Nanobody variants against a RelE/ParE family toxin

The starting design is a 121-residue nanobody that sets all three CDR loops against the helices and strands of its target, the RelE/ParE family toxin of a Campylobacterales toxin-antitoxin system.

Target sequence: MWSIDFVNQKAVDEFLGIPKNIRSRLTHIFELLKIQGNQLGEPHTKSLQDGFFEIRAKSSEGIARSIYCYQKGKQILILISVVKKKDKLPKSIMQIAKYRLKEFENGNN

Starting nanobody: QVQLVESGGGVVQPGRSLRLSCAASGFTSSIIQMGWYRQAPGKQRELVARILSGGYTKNYADSVKGRFTISRDNSKNTMYLQMNSLKPEDTAVYYCAALSLNDPGTEYDHWGQGTQVTVSS

Predicted structure:
């Protein structure tokens, strides 16, 4: 079984800031990831580039997106979560995700 | 049934150490964050330290920085607080708290019963 971990406190705060209805749907997808790991795919997850993946959750309250990656030891690392109505992730979100991953890897040496 | 059980409290002299443990059981979803809080008589409960599920992101209150260390053993589902260089000001009931993925709130929804730490001559 895979673990769900957050890269830092800011990532936790972002997740908790998602409206409860959307957050509940994200949590359901996280539970599927714990069971299936890297076998889980569309429509629940989407491969981006460079080993990054996206989870999307939709409700009447809006759309939330979480960016994550797979780590050693069957770890799923949540890097950033946002609530947006856009179809495309802004480049700044991917830049923040990459920065947080790099900080995590440096601190976890 | 969700339980958080603290242990390791006691009476010690200033400058000594204690190690608190918090054993978590009965959670049906992932615990994403755990923390230690303390409450001295007549005071509000305050954060001491917190740790994310992976065990590597940690935050400390300024009053304990450099003296206390939080850690987690995922194989035992247990969180620890190593308390070194204890001072009389550290006297309080220490509570562990946890937040899981399915919790409806934005704050810790699960709390232990507390363990007393008394630092006195």
């Amino acid at each position: 079984m895979w673990s769900i971990d957050f890269v830092n406190q800011k990532a936790v705060d972002e997740f908790l800031g998602i409206p409860k209805n959307i957050r509940s749907r994200l949590t359901h997808i996280f539970e599927l990831l714990k069971i299936q790991g890297n076998q889980l795919g569309e429509p629940h997850t989407k491969s981006l580039q460079d080993g990054f993946f996206e989870i999307r959750a939709k409700s009447s309250e809006g759309i939330a997106r979480s960016i994550y990656c797979y780590q050693k030891g069957k770890q799923i690392l949540i890097l950033i979560s946002v609530v947006k109505k856009k179809d495309k992730l802004p480049k700044s979100i991917m830049q923040i995700a990459k920065y947080r991953l790099k900080e995590f890897e440096n601190g976890n040496n | 049934q969700v339980q958080l059980v603290e242990s390791g409290g006691g009476v010690v002299q200033p400058g000594r150490s204690l190690r608190l443990s918090c054993a978590a059981s009965g959670f049906t979803s992932s615990i994403i964050q755990m923390g230690w809080y303390r409450q001295a008589p007549g005071k509000q409960r305050e954060l001491v330290a917190r740790i994310l599920s992976g065990g590597y992101t940690k935050n400390y209150a300024d009053s304990v920085k450099g003296r206390f260390t939080i850690s987690r053993d995922n194989s035992k589902n247990t969180m620890y607080l190593q308390m070194n260089s204890l001072k009389p000001e550290d006297t309080a009931v220490y509570y562990c708290a946890a937040l899981s993925l399915n919790d409806p709130g934005t704050e810790y929804d699960h709390w232990g019963q507390g363990t007393q730490v008394t630092v006195s001559s």

All structures and binding effects here come from computer modelling, not measurement. Residues are numbered sequentially along each chain, without an antibody numbering scheme.

In CDR1, I32 rests on target F6 and F15, while S30 and Q33 hydrogen-bond to target K34 and Q9. CDR2 follows the target from I4 to V12. In CDR3, L101 nestles among target I4, F15, T27 and F30, and the backbone of P104 and G105 bonds to target R23. This design is our first running best.

1. Q: Does G54N favour or disfavour binding?

A: It is predicted to favour binding. In CDR2, glycine's backbone bond to target D5 gives way to asparagine's bonds to the backbone of target F6 and V7, plus packing against target F104. These probably outweigh the bond that binder T57 loses to V7. G54N is carried forward.

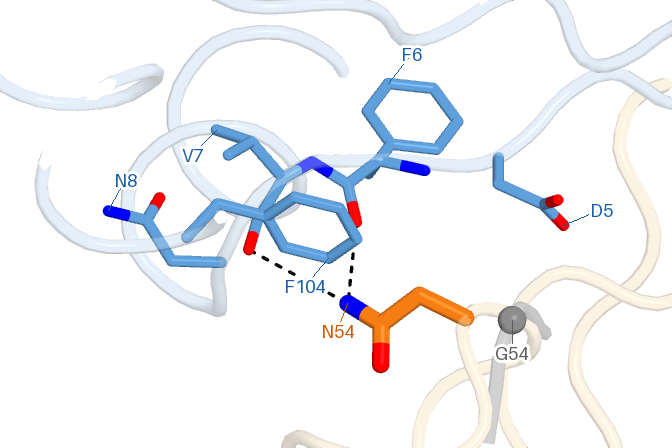
G54N beside target D5, F6, V7 and F104, with the old residue gray, the new one orange and the target blue. Here and below, any dashes link polar atoms that lie close in one sampled model; the text counts only contacts that most of the models share.

2. Q: What does Y56N/L99I do to the interaction?

A: It tightens the modelled interaction. CDR2 position 56 goes from lying against target F104 and N108 to grazing F104 and N109, while CDR3 position 99 stays on target L16. The contacts do not explain the gain, and neither edit can be credited alone. Both are kept.

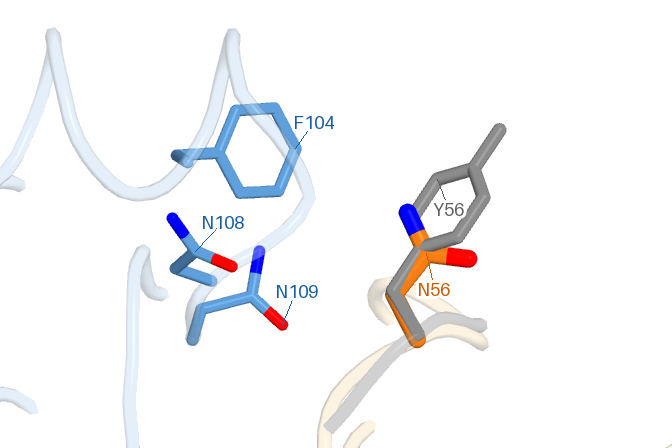
Y56N near target F104, N108 and N109.

3. Q: How should I99Y affect complex formation?

A: Complex formation is predicted to be strongly disfavoured. Both side chains meet target L16, so the contacts reveal little, but this helix surface may prefer a compact aliphatic group to a ring.

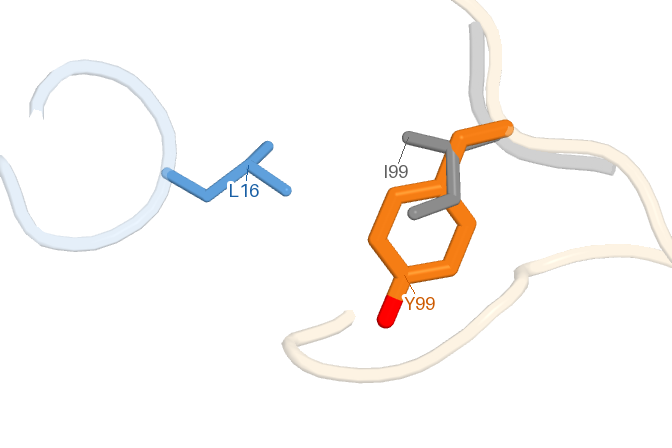
I99Y beside target L16.

4. Q: Which binds more tightly, the T106E mutant or the running best?

A: Neither; they are predicted to be about equivalent. This CDR3 position loses its contact with target L16, while binder N56 settles against target F104. T106 stays.

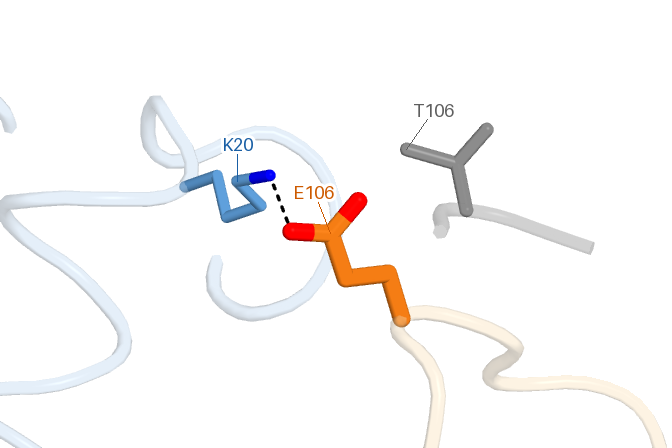
T106E with target K20, the old binder overlaid on the new pose.

5. Q: Is binding helped or hindered by T57N/G105V?

A: Predicted binding is greatly hindered. In CDR2, threonine leans on target N8 and bonds to target N109, whereas asparagine only brushes target V7 to Q9. CDR3 position 105 makes little contact before or after. This pair alone cannot apportion the damage.

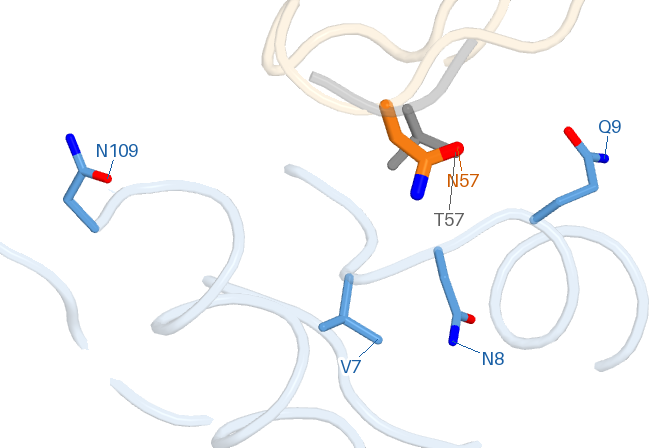
T57N near target V7, N8, Q9 and N109.

6. Q: What happens to the interaction with Q33S/S53R?

A: It loosens sharply in the model. Position 33 still bonds to target Q9, and arginine in CDR2 turns serine's hydrogen bond with target D5 into a salt bridge, also reaching the backbone of target I4. Binder R50 gains a bridge to target D13, but binder S30, L52 and N54 each lose a contact. Perhaps accommodating arginine unsettles its neighbours, though Q33S could contribute.

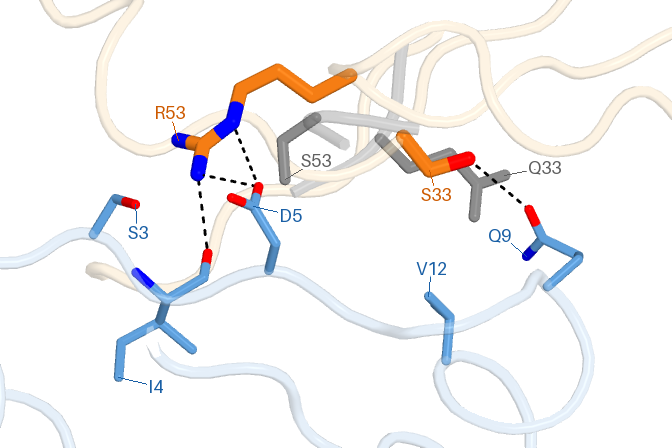
S53R and Q33S with target I4, D5, Q9 and V12.

7. Q: What would you predict for complex formation with N56Y/N102S?

A: It is predicted to be essentially unaffected. Tyrosine regains target F104 and N108, and serine in CDR3 sits more closely against target T27. Extra contact brings no evident benefit, and neither edit is kept.

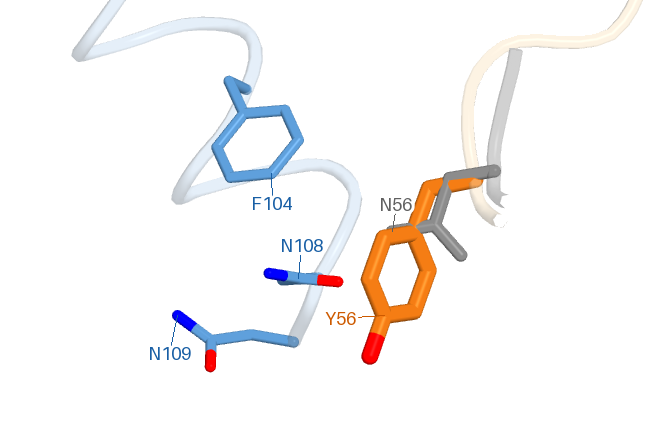
N56Y near target F104, N108 and N109.

8. Q: Between I99W/P104W and the running best, which holds the target more tightly?

A: The running best is predicted to. W99 extends beyond target L16 to F6, V12 and F15, while W104 adds target K20 and S24 and keeps its backbone bond to R23. The loss would fit a dislike of rings at position 99, but either tryptophan could be responsible.

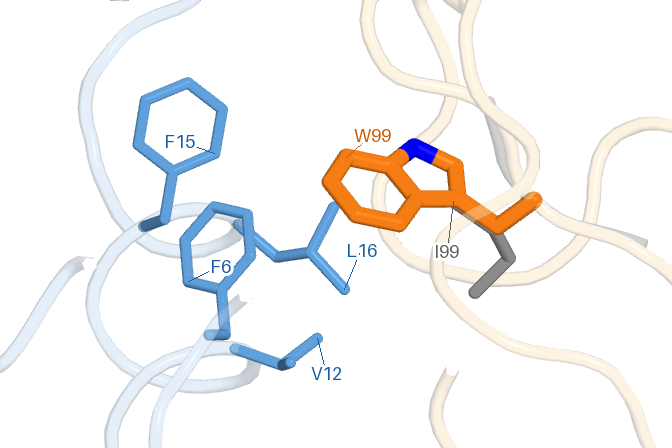
I99W among target F6, V12, F15 and L16.

9. Q: Does N54Y work for or against binding?

A: It is computed to work strongly against binding. Tyrosine lies on target D5 and Q75, giving up target F104 and the bond to F6's backbone. Binder L101 also loses contacts. A small amide seems better suited to this stretch of target backbone.

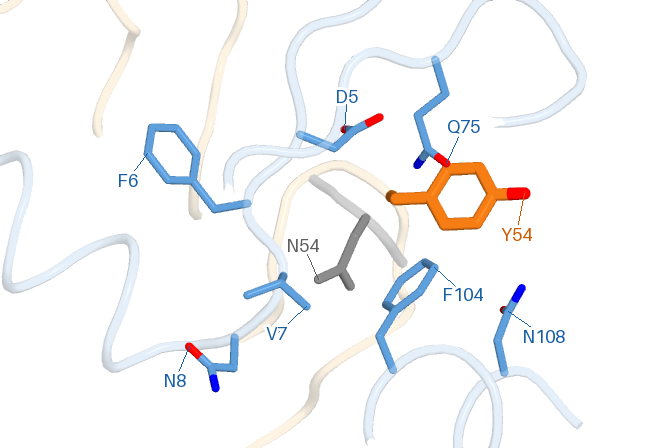
N54Y with target D5, F6, Q75 and F104.

10. Q: What does T57N alone do to the interaction?

A: It greatly loosens the predicted interaction. Contact with target N8 survives, but the bond to target N109 goes, as do bonds from binder N54 and L101. This edit could therefore account for mutant 5, leaving the effect of G105V unknown.

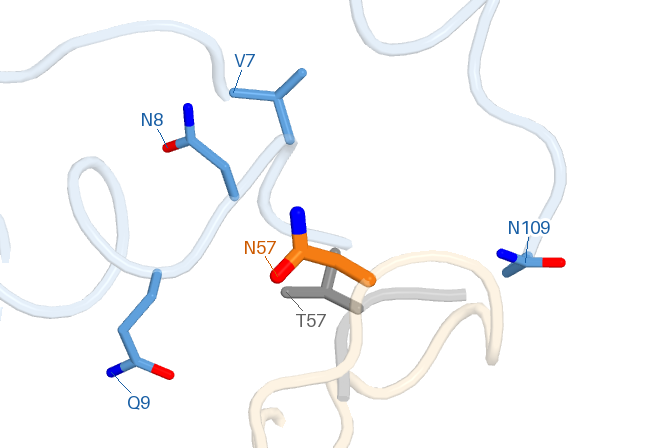
T57N beside target N8 and N109.

11. Q: How should complex formation respond to N59D?

A: Little change is expected. Both residues merely skim target Q9, so this CDR2 position is probably too peripheral for the charge to matter. N59 stays.

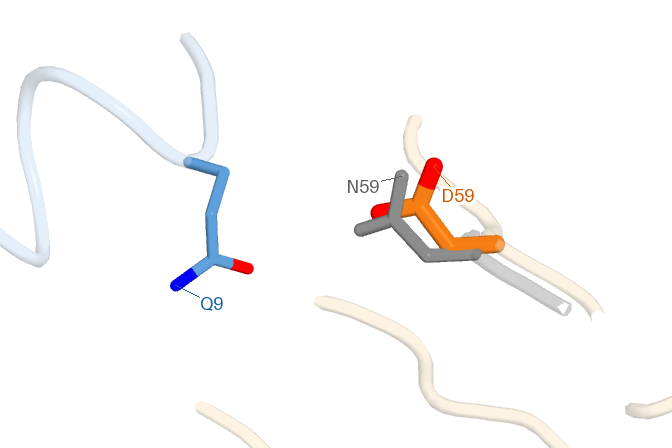
N59D near target Q9.

12. Q: Which is the tighter binder, S29G or the running best?

A: Neither, by prediction. This CDR1 serine hardly reaches target E31 and glycine has no lasting contact, so there seems little to lose. S29 stays.

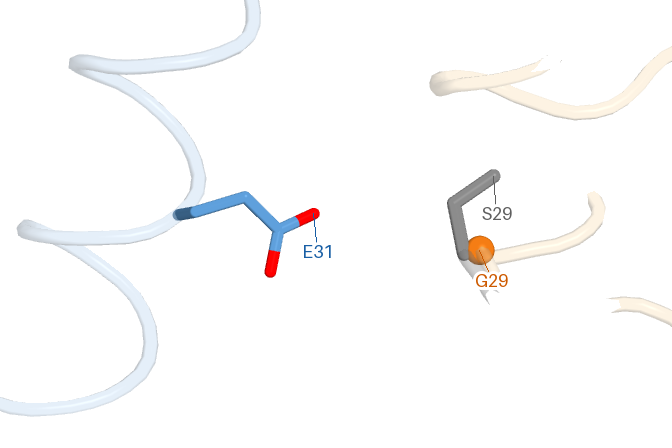
S29G near target E31.

13. Q: Does T106S favour or disfavour binding?

A: It is predicted to do neither. Serine keeps the contact with target L16, suggesting that threonine's methyl is dispensable. The running best stands.

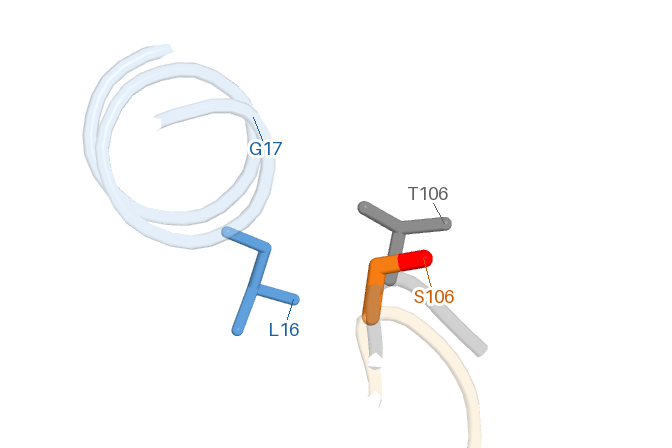
T106S beside target L16 and G17.

14. Q: What becomes of the interaction with I32G/T57S?

A: The modelled interaction loosens. Glycine removes CDR1's hydrophobic contact with target F6 and F15, and position 57 leaves target N8 and N109 for F104. The nanobody shifts, gaining hydrogen bonds through its Y37 and R50 but losing those from S30 and Q33. The two edits' effects cannot be separated.

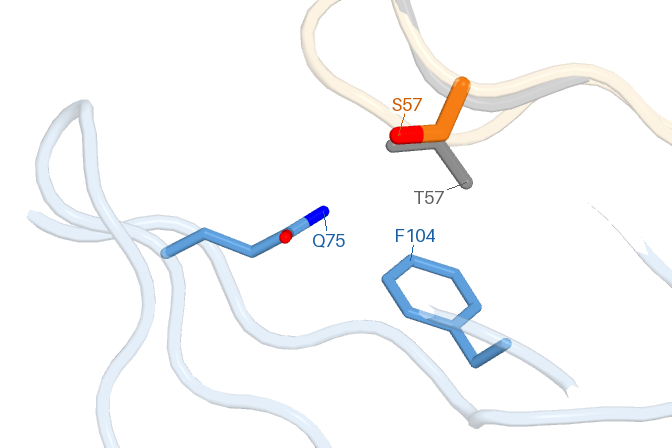
T57S with target Q75 and F104, the old binder overlaid on the new pose.

15. Q: What should S53E mean for complex formation?

A: It is predicted to be heavily disfavoured. A hydroxyl bonded to target D5 becomes a negative charge beside that aspartate, making repulsion a likely cause. Despite some new packing elsewhere, binder N54 loses target F6 and F104, and binder P104 loses its bond to target R23.

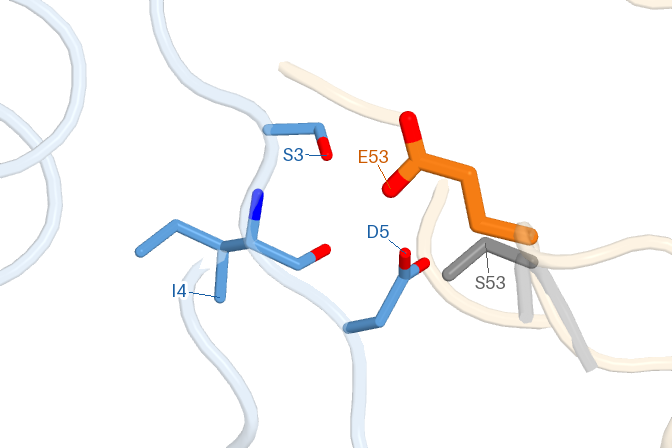
S53E beside target S3, I4 and D5.

16. Q: Does L52S or the running best bind more tightly?

A: The running best does, by a wide predicted margin. This CDR2 leucine fits against target N8, Q9 and V12, and with serine the nanobody cannot be placed reliably. Leucine's nonpolar bulk probably anchors the loop.

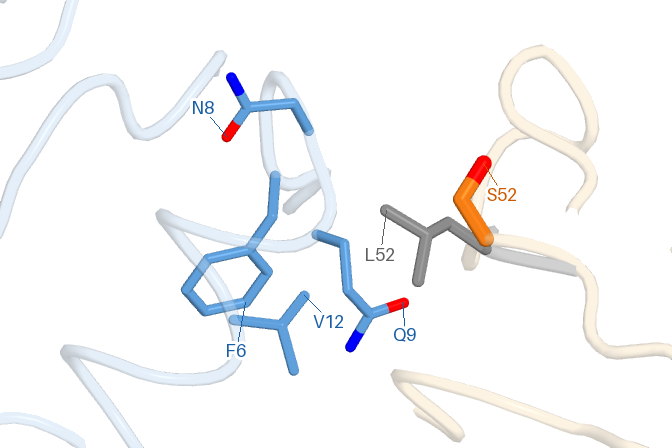
L52S with target F6, N8, Q9 and V12, the mutant overlaid on the earlier pose.

17. Q: Does N59Q/T106M help or hinder binding?

A: It does neither in the model. Glutamine finds no stable partner, methionine covers target G17 as well as L16, and binder L101 slips off target I4. Both positions again look tolerant, and the edits are not kept.

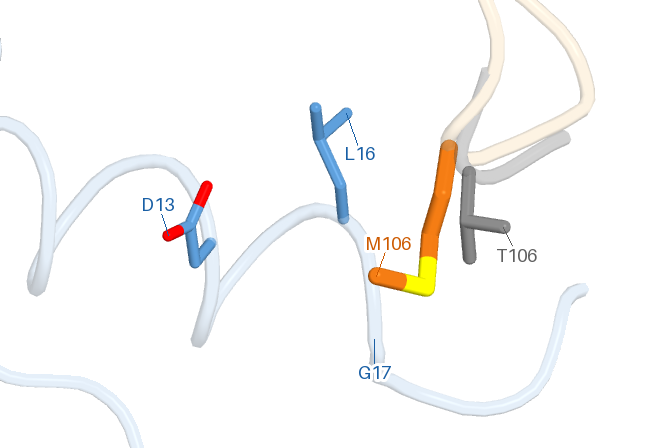
T106M near target D13, L16 and G17.

18. Q: What does D103N do to the interaction?

A: It is predicted to tighten it. The CDR3 aspartate only grazes target R23, whereas asparagine rests against target L16 and bonds to R23 through its own backbone. Removing the charge may let the loop settle beside the nonpolar leucine. D103N joins the running best.

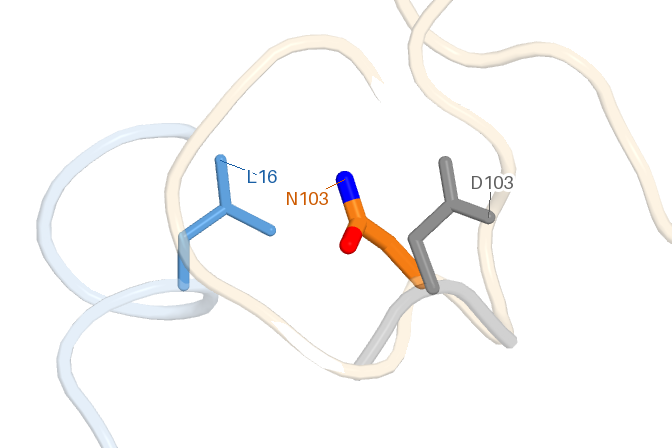
D103N beside target L16.

19. Q: How should T57E affect complex formation?

A: It is predicted to be disfavoured. Threonine now rests on target N109, while glutamate meets target N8 and Q9 and bonds to Q9's backbone. Binder N54 cedes its bonds with target F6 and V7 to binder N56, and binder L52 loses target V12. The new bond apparently fails to repay this rearrangement, and T57 stays.

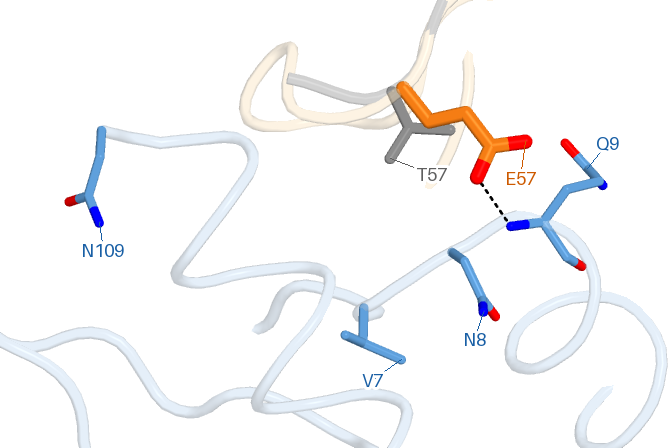
T57E near target V7, N8, Q9 and N109.

The overall best is mutant 18, carrying G54N/Y56N/L99I/D103N. Its predicted binding ranks far above the starting design's, and its interface is modelled with confidence.

Final nanobody: QVQLVESGGGVVQPGRSLRLSCAASGFTSSIIQMGWYRQAPGKQRELVARILSNGNTKNYADSVKGRFTISRDNSKNTMYLQMNSLKPEDTAVYYCAAISLNNPGTEYDHWGQGTQVTVSS

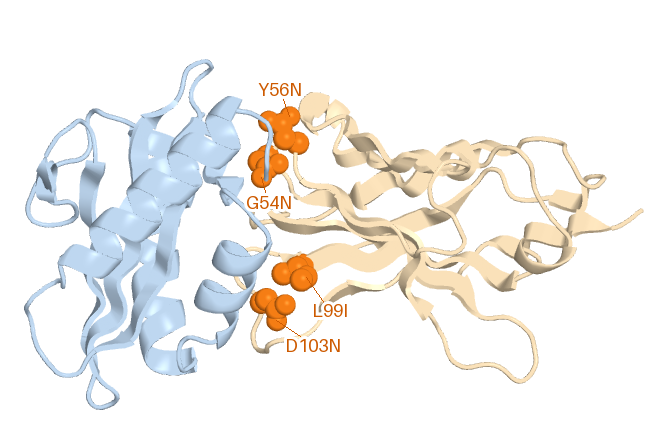
The final complex, with the target pale blue, the binder pale orange and side chains that differ from the start as orange spheres.

What, then, does this target want from a binder? The predictions favour a closely fitted CDR2: nonpolar L52 against target N8, Q9 and V12, small neutral S53 beside target D5, the N54 amide on the backbone of target F6 and V7, and threonine at 57. In CDR3 they favour aliphatic I99 and neutral N103 against target L16. The best design also retains hydrophobic I32 and L101 on target F6 and F15, and backbone bonds to target R23, though these are not tested in isolation.

Binder positions 29, 59 and 106 tolerate the edits tried. The predictions argue against a negative charge at 53, tyrosine at 54 or 99, serine at 52 and the replacements tried for T57. An added contact or salt bridge is no assurance of tighter predicted binding, especially when CDR2 loses its existing contacts in exchange.